Engineer: The target is a PaaI family thioesterase from Microbacteriaceae.

Target sequence: MTGTRLRPMRQDHDLEVLLRTPIHEHMGLREAEPGNPDAGLMLVCERPIANNSLMLHGGMIATSIDCAAAYAMFPTLSDDEVIMTSSLSISYMRPVPIGSEVRIRAEIVRRGRNTAFLTVTVRVGEKLIATAQIVKSIVHLDED

Starting antibody Fv: VH: QVQLQESGPGLVAPSQSLSITCTVSGFSLTDFRVNWVRQPPGKGLEWLGMIKTSGKALYNSALKSRLSISKDNSKSQVFLKMNSLHTDDTARYYCARDRSNVMLYWGQGTTVTVSS VL: DIVLTQSPASLSASVGETVTITCRASGNVHNTFAWYQQKQGKSPQLLVYYADDLADGVPSRFSGSGSGTQYSLKINSLQPDDFGSYYCQHFYGLRTFGGGTKLEIK

The predicted pose of the binder on its target:
Amino acid sequence: MTGTRLRPMRQDHDLEVLLRTPIHEHMGLREAEPGNPDAGLMLVCERPIANNSLMLHGGMIATSIDCAAAYAMFPTLSDDEVIMTSSLSISYMRPVPIGSEVRIRAEIVRRGRNTAFLTVTVRVGEKLIATAQIVKSIVHLDED
Amino acid sequence: QVQLQESGPGLVAPSQSLSITCTVSGFSLTDFRVNWVRQPPGKGLEWLGMIKTSGKALYNSALKSRLSISKDNSKSQVFLKMNSLHTDDTARYYCARDRSNVMLYWGQGTTVTVSS
Amino acid sequence: DIVLTQSPASLSASVGETVTITCRASGNVHNTFAWYQQKQGKSPQLLVYYADDLADGVPSRFSGSGSGTQYSLKINSLQPDDFGSYYCQHFYGLRTFGGGTKLEIK
């Protein structure tokens, strides 16, 4: 039995840092409306993130959901808190062809001390592409 | 043990600037955020702002144009500066340690009177 | 900024009674909400955080509840030590306190 607890490293809760993550940069994620966090994130489906049917890859949708949820959490987080995804459940409803502008909006249902619950919607225009439920665990770096 | 102590000028004339120092012990400013809160005599609490571990500050939007919060990690000190004082700025000024978004430890506060 | 409307502004009650203080936020704060007690001449002390979690050492006769824009602090079986002022506070992005409730025990 080890005597050392595993602790996550401090996260920087900043949108620029989040979007500079290589996978997020590769996907072209950006603010849907600059300066308006309530509008969430967006991307355009391009070939590098499309599947072999030339539709936005389901894994890229999942990654965009996780990213949007992290962004939505930022106003609730202190410097000593680290969020990690505990569960993600996605219902995929419509395919997304190359060229489509995709909007991803997360909403906090509840933030407790150690756990946050969010819902996420993914849209192209008015069409609902996917919905998700996501649970974030919150680790406190200043606690044993 | 965690302690915070405010030190300020006591009496200041209108239109001048206010400077208050919060000296902390029992913790490092690299690990914890510190808030500033004031309370006018007989009135409620008003959050003024905070200094994050990074040294960036957040401010009450209504007061932002007049406030500056900074710190010196090596001296264990947090500084509040407020410009263009009014008599309405008369209050008891507190610093409080923030951890996971809650203010668990408060200083005793220092009274500042703005009067001619 | 989110504004908190706290009511009542003052309240008188007898030892042994149950009282409820309410706070309404102008926008959703997602349970990032706290209650503080301030006794005459003292600094504020945390009672409740994340809407319904009691701070360490706070008697169980205190309880918090609420979600979204509506939050409450309940004090069961009031004790003489409970009189003082109570403040709600949100911590979603920035911080705002409610106007306070002065609790006087008769």
């Amino acid at each position: 039995m080890t005597g050392t607890r595993l602790r996550p490293m401090r996260q920087d809760h900043d949108l620029e840092v989040l979007l500079r993550t290589p996978i997020h940069e590769h996907m072209g994620l950006r603010e849907a409306e600059p300066g308006n966090p309530d509008a969430g994130l967006m991307l355009v489906c391009e070939r590098p993130i499309a599947n072999n049917s030339l539709m936005l890859h389901g894994g890229m949708i999942a990654t965009s959901i996780d990213c949007a949820a992290a962004y939505a959490m930022f106003p609730t987080l202190s410097d000593d808190e680290v969020i990690m995804t505990s569960s993600l459940s996605i219902s995929y409803m419509r395919p997304v062809p190359i060229g489509s502008e995709v909007r991803i909006r997360a909403e906090i249902v509840r933030r407790g001390r150690n756990t946050a619950f969010l819902t996420v919607t993914v849209r192209v225009g008015e069409k609902l592409i996917a919905t998700a439920q996501i649970v974030k665990s919150i680790v406190h770096l200043d606690e044993d | 043990q965690v302690q915070l102590q405010e030190s300020g000028p006591g009496l200041v004339a209108p239109s001048q600037s206010l400077s208050i120092t919060c000296t902390v012990s029992g913790f490092s400013l690299t690990d914890f955020r510190v808030n500033w809160v004031r309370q006018p005599p007989g009135k409620g609490l008003e959050w003024l702002g905070m200094i994050k571990t990074s040294g960036k500050a957040l401010y009450n939007s209504a007061l932002k144009s007049r406030l500056s919060i900074s710190k010196d990690n090596s001296k264990s000190q947090v500084f509040l500066k407020m410009n263009s004082l009014h008599t309405d700025d008369t209050a008891r000024y507190y610093c409080a340690r923030d951890r996971s978004n809650v203010m668990l430890y408060w200083g005793q506060g220092t009274t500042v009177t703005v009067s001619s | 900024d989110i504004v908190l409307t706290q009511s009542p502004a003052s309240l008188s009650a007898s030892v042994g009674e149950t009282v409820t203080i309410t706070c309404r936020a102008s926008g959703n704060v997602h349970n990032t909400f706290a209650w503080y007690q301030q006794k005459q001449g003292k600094s504020p002390q945390l009672l409740v955080y994340y809407a319904d979690d009691l701070a360490d050492g706070v008697p169980s006769r205190f309880s918090g509840s609420g979600s979204g824009t509506q939050y409450s602090l309940k004090i069961n079986s009031l004790q003489p030590d409970d009189f003082g002022s109570y403040y709600c506070q949100h911590f979603y992005g920035l911080r705002t306190f409610g106007g306070g409730t002065k609790l006087e025990i008769k």

Analyst: All structures and binding outcomes here are computed predictions, not measurements.

Engineer: Numbering each chain sequentially, the first step combines heavy-chain R99P and S100N with light-chain Y50W. What happens?

Analyst: R99 rests against target E143, and S100 grazes target E81 and H140. Y50 lies along target R111, G112 and R113, hydrogen-bonding to R111. The variant is predicted to bind much more weakly. It has no reliable pose, so contacts cannot explain the loss.

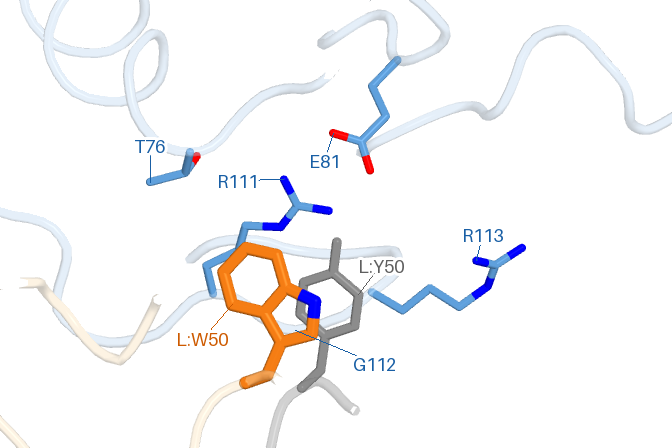
Light-chain Y50W near target R111, G112 and R113, with the old side chain gray, the new one orange and target residues blue. Each close-up shows one of several predicted models, with close polar atoms joined by dashes; the description keeps to bonds found in a majority of the models.

Engineer: What about light-chain Y92R alone?

Analyst: Y92 sits against target P75 and T76. The mutation is predicted to be deleterious. Arginine forms a salt bridge with target D38 instead, which apparently cannot replace the ring's packing.

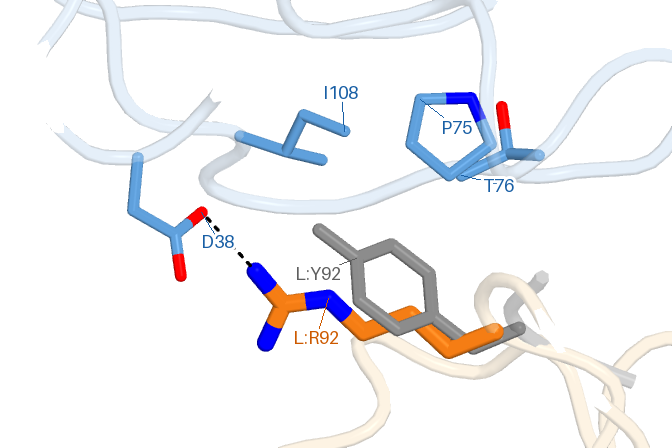
Light-chain Y92R with target D38, P75 and T76.

Engineer: And heavy-chain R33N with light-chain Y50E and Y92S?

Analyst: R33 contacts target S78 and D79, while the tyrosines cover target R111 to R113 and P75 to T76. Predicted binding is much weaker. E50 pairs with target R111 but approaches the negative target E81, S92 keeps only faint contact, and N33 loses target S78. Repulsion and lost packing may both contribute.

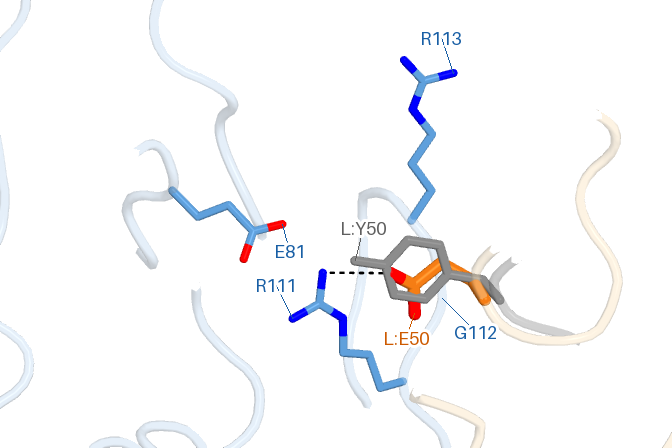
Light-chain Y50E with target E81, R111 and R113.

Engineer: How does heavy-chain S100P fare?

Analyst: The serine only brushes target E81 and H140. With proline, the design is predicted to bind more weakly. P100 presses against target E81, but light-chain H30 and T32 lose their contacts with target R111, suggesting that a stiffer loop disturbs the fit elsewhere.

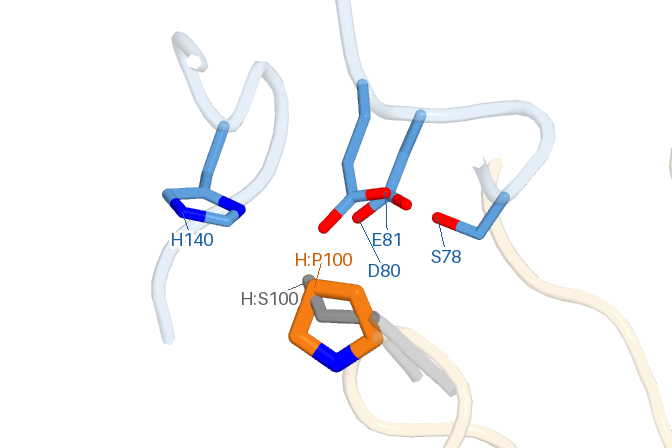
Heavy-chain S100P with target E81 and H140.

Engineer: What does heavy-chain N101Y do?

Analyst: N101 touches target S78 and hydrogen-bonds to the target's E81 and T76 backbone. The change is predicted to be strongly deleterious, and no dependable pose emerges. A bulky ring probably cannot reproduce the small amide's bonds.

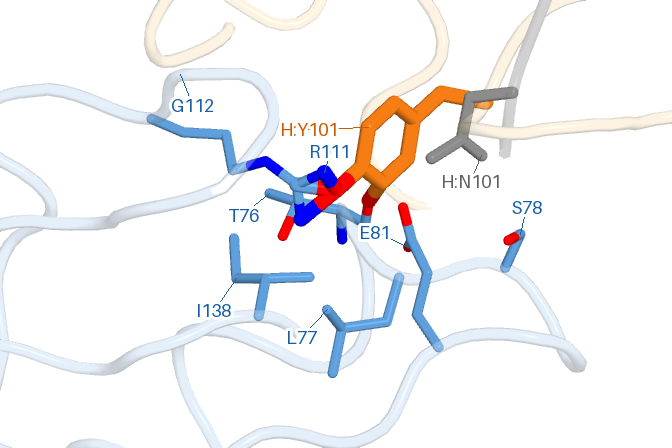
Heavy-chain N101Y with target T76, S78 and E81.

Engineer: Next is heavy-chain F32R with light-chain Y92I and G93F.

Analyst: F32 leans on target D142, Y92 covers target P75 and T76, and G93 shares a backbone hydrogen bond with that proline. This combination is predicted to bind far more weakly. Its placement is uncertain, leaving the cause unresolved.

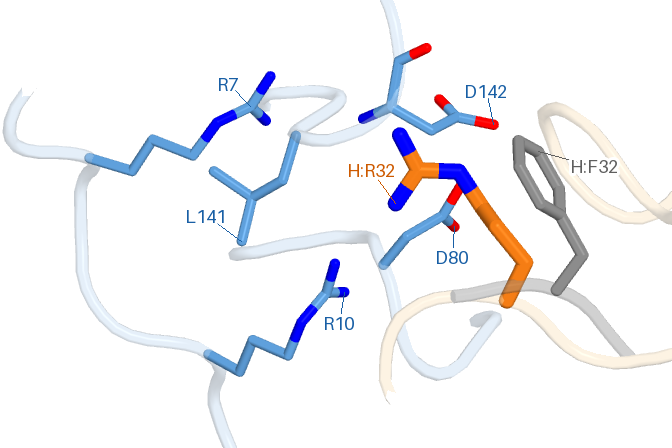
Heavy-chain F32R with target R10, D80 and D142.

Engineer: What about heavy-chain D31N and S54T with light-chain Y50K?

Analyst: D31 and S54 skim target D142 and D79, respectively, and Y50 bonds to target R111. Much weaker binding is predicted. The pose shifts, K50 pairs with target E81, and heavy-chain F32 and R33 lose their packing. The lysine may favor a different register, though its effect is not isolated.

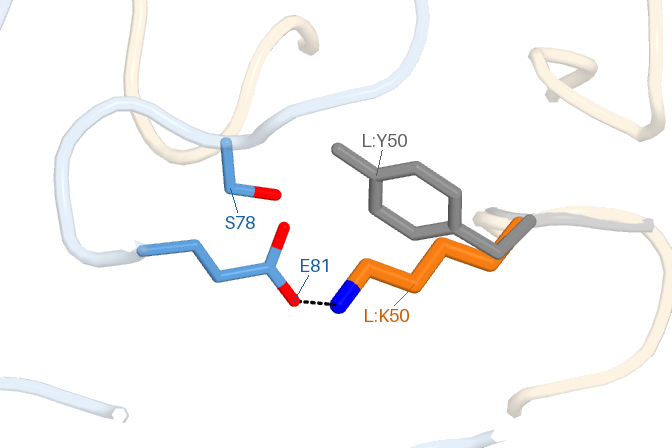
Light-chain Y50K with target S78 and E81, the old binder overlaid on the new pose.

Engineer: And heavy-chain D31K, K52N and N101G together?

Analyst: D31 lightly contacts target D142, K52 meets target D79, and N101 bonds to target T76 and E81. The set is predicted to be strongly deleterious, with no trustworthy pose. Losing the amide at 101 is one plausible cause.

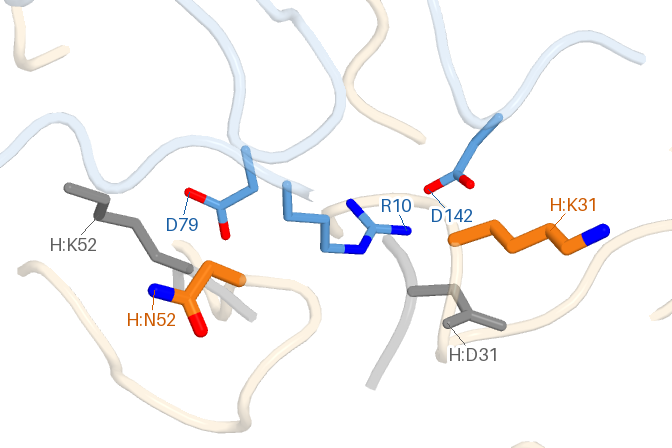
Heavy-chain D31K and K52N with target R10, D79 and D142.

Engineer: What happens with heavy-chain N101L by itself?

Analyst: This replaces the same asparagine linking target T76 and E81. The design is predicted to bind much more weakly and cannot be placed reliably. Leucine is close to asparagine in size, so the polar bonds probably matter beyond simple fit.

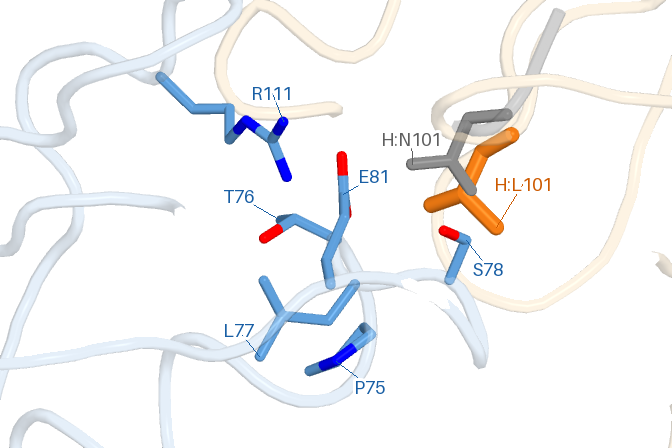
Heavy-chain N101L with target T76, S78 and E81.

Engineer: How about light-chain Y50R, Y92N and G93R?

Analyst: Y50 lines target R111 to R113, while Y92 and G93 meet the target around P75. The prediction is far weaker binding, without a settled pose. R50 might be repelled by the target's arginines, but both rings also disappear at once.

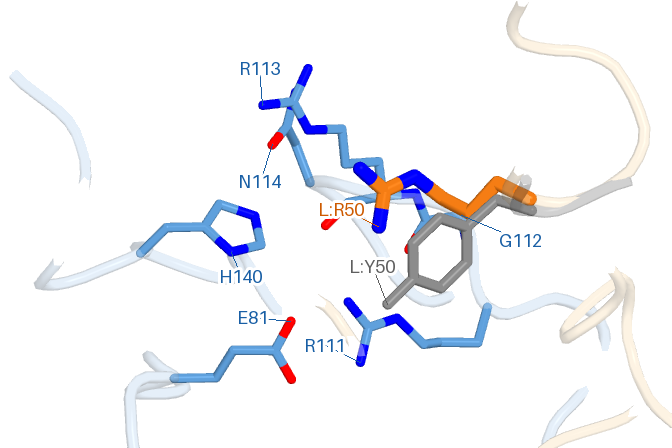
Light-chain Y50R with target E81, R111 and R113, the variant overlaid on the earlier design's pose.

Engineer: The next step is heavy-chain K52E, R99S and S100T.

Analyst: K52 touches target D79, R99 touches target E143, and S100 grazes target E81 and H140. Together the mutations are predicted to be deleterious. T100 gains packing against target R113 and H140, but E52 puts a negative charge beside target D79, and S99 hardly reaches the target. Those costs seem to outweigh the gains.

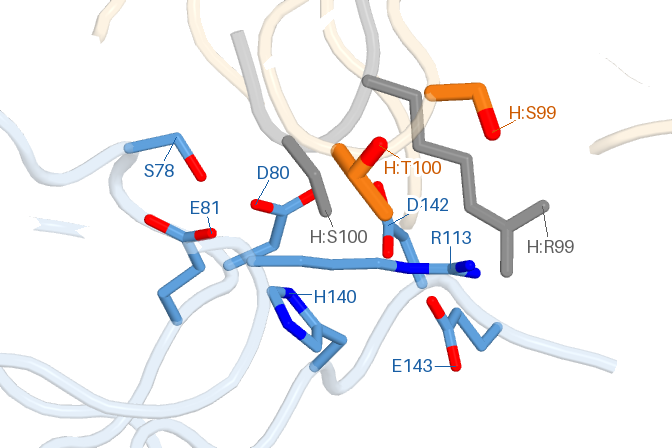
Heavy-chain S100T and R99S with target R113, H140, D142 and E143.

Engineer: What of heavy-chain R33Y with light-chain T32S and Y50F?

Analyst: R33 lies against target S78 and D79, T32 against target T76 and R111, and Y50 bonds to that same arginine. The variant is predicted to bind more weakly. Y33 adds hydrogen bonds to target D79, but S32 loses packing, and F50 loses the hydrogen bond and its contact with target R113. The missing methyl and hydroxyl may both matter.

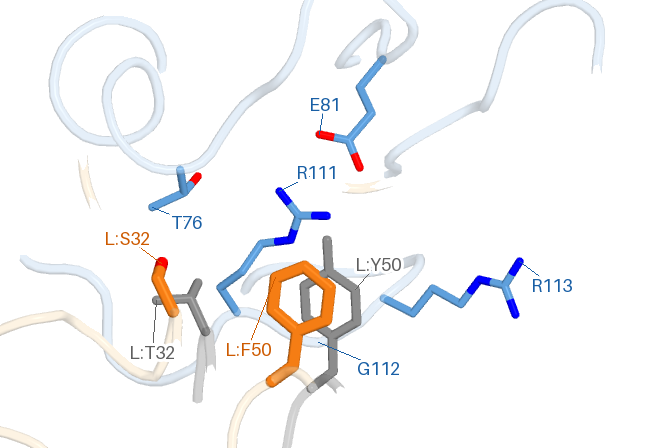
Light-chain Y50F and T32S with target T76, R111 and R113.

Engineer: And light-chain Y50N, D52E and Y92L?

Analyst: D52 forms a salt bridge with target R110, and the tyrosines cover target R111 to R113 and P75 to T76. This step is predicted to be strongly deleterious. N50 and E52 make only glancing contacts, L92 keeps just target P75, and heavy-chain N101 loses its bond to target E81. The light chain's grip appears to loosen.

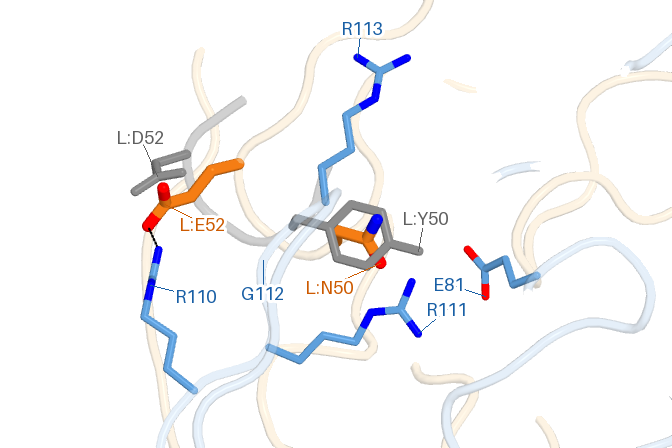
Light-chain Y50N and D52E with target R110, R111 and R113.

Engineer: What about heavy-chain D31R with light-chain H30Y and G93R?

Analyst: D31 brushes target D142. H30 touches target I108 and bonds to the target backbone at I108 and R111, while G93 bonds to the backbone of target P75. The design is predicted to bind more tightly and replaces the starting design as the baseline.

R31 forms a salt bridge with target D142, despite lying near the positive target R10. Y30 loses the bond to target I108 but keeps its other contacts, and R93 keeps its backbone bond while adding packing against target P75. Turning two neighboring acids into an opposite-charge pair may help, but no single mutation can take the credit.

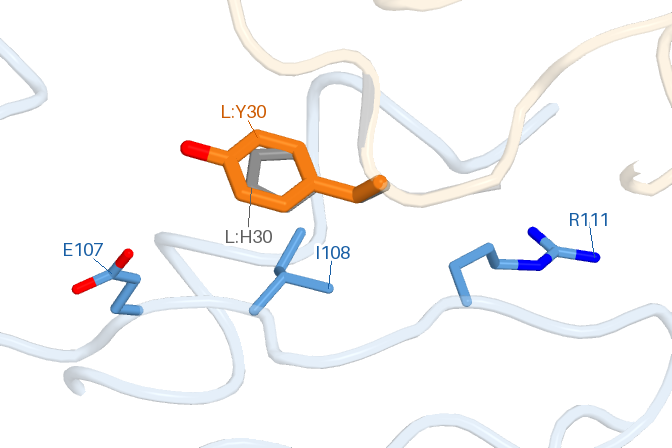
Light-chain H30Y with target E107, I108 and R111.

Engineer: On that baseline, what does heavy-chain V102I do?

Analyst: V102 has no consistent target contact. The mutation is predicted to be beneficial and joins the baseline. I102 has no consistent contact either, but heavy-chain R33, R99 and S100 gain hydrogen bonds to target S78, L141 and D80, respectively, while heavy-chain F32 leaves target D142. The extra bulk may help indirectly by positioning the loop.

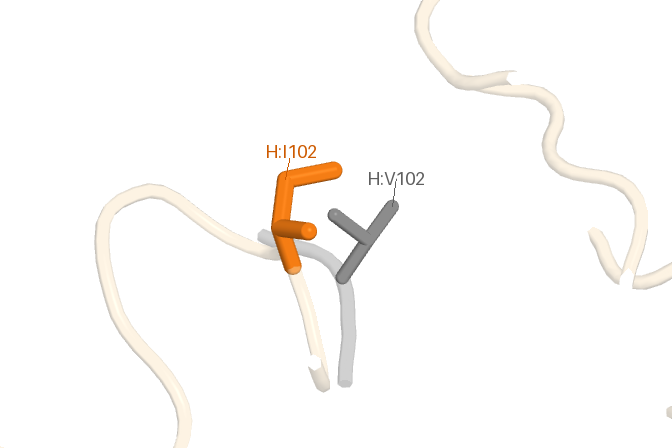
Heavy-chain V102I, with no target residue close enough to draw.

Engineer: And heavy-chain R99I?

Analyst: R99 now forms a salt bridge with target D80 and bonds to the target backbone at L141 and D142. The variant is predicted to bind more weakly, so arginine stays. Isoleucine only skims this acidic patch, and its lack of charge and side-chain hydrogen bonds probably explains the loss.

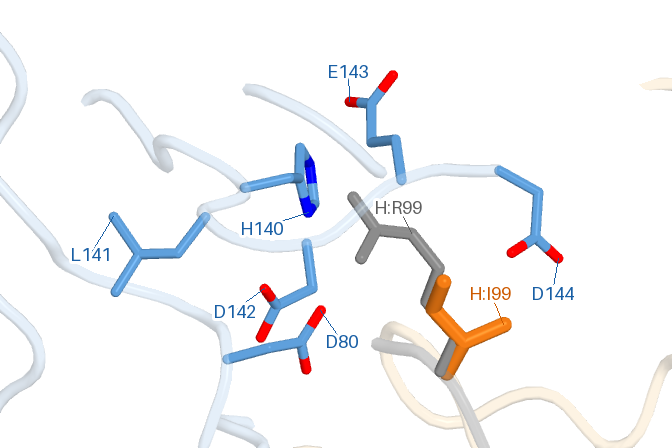
Heavy-chain R99I with target D80, L141 and D142.

Engineer: Which design comes out best overall?

Analyst: The one carrying heavy-chain D31R and V102I with light-chain H30Y and G93R, which is predicted to bind much more tightly than the start.

Final sequence: VH: QVQLQESGPGLVAPSQSLSITCTVSGFSLTRFRVNWVRQPPGKGLEWLGMIKTSGKALYNSALKSRLSISKDNSKSQVFLKMNSLHTDDTARYYCARDRSNIMLYWGQGTTVTVSS VL: DIVLTQSPASLSASVGETVTITCRASGNVYNTFAWYQQKQGKSPQLLVYYADDLADGVPSRFSGSGSGTQYSLKINSLQPDDFGSYYCQHFYRLRTFGGGTKLEIK

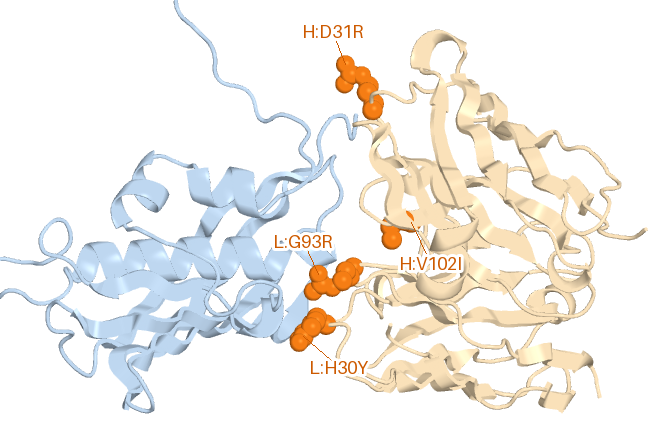
The final complex, with the target pale blue, the binder pale orange and side chains that differ from the start as orange spheres.

Engineer: So what does this target want from a binder?

Analyst: The predictions favor positive and polar heavy-chain residues facing the target's acids: R31 at target D142, R99 at target D80, and T53 hydrogen-bonding to target D79. They favor a small amide at heavy-chain 101, bonded to the target's T76 backbone, with isoleucine beside it at 102.

In the light chain, they favor Y92 against target P75 and T76, and backbone bonds from positions 30 and 93 to target R111 and P75. Light-chain Y50 also seems worth keeping along target R111 to R113, although every replacement comes with other mutations.

They disfavor tyrosine or leucine at heavy-chain 101, proline at 100, isoleucine at 99 and arginine at light-chain 92. More tentatively, they disfavor new acids beside target D79 or E81, and salt bridges gained at the expense of aromatic packing.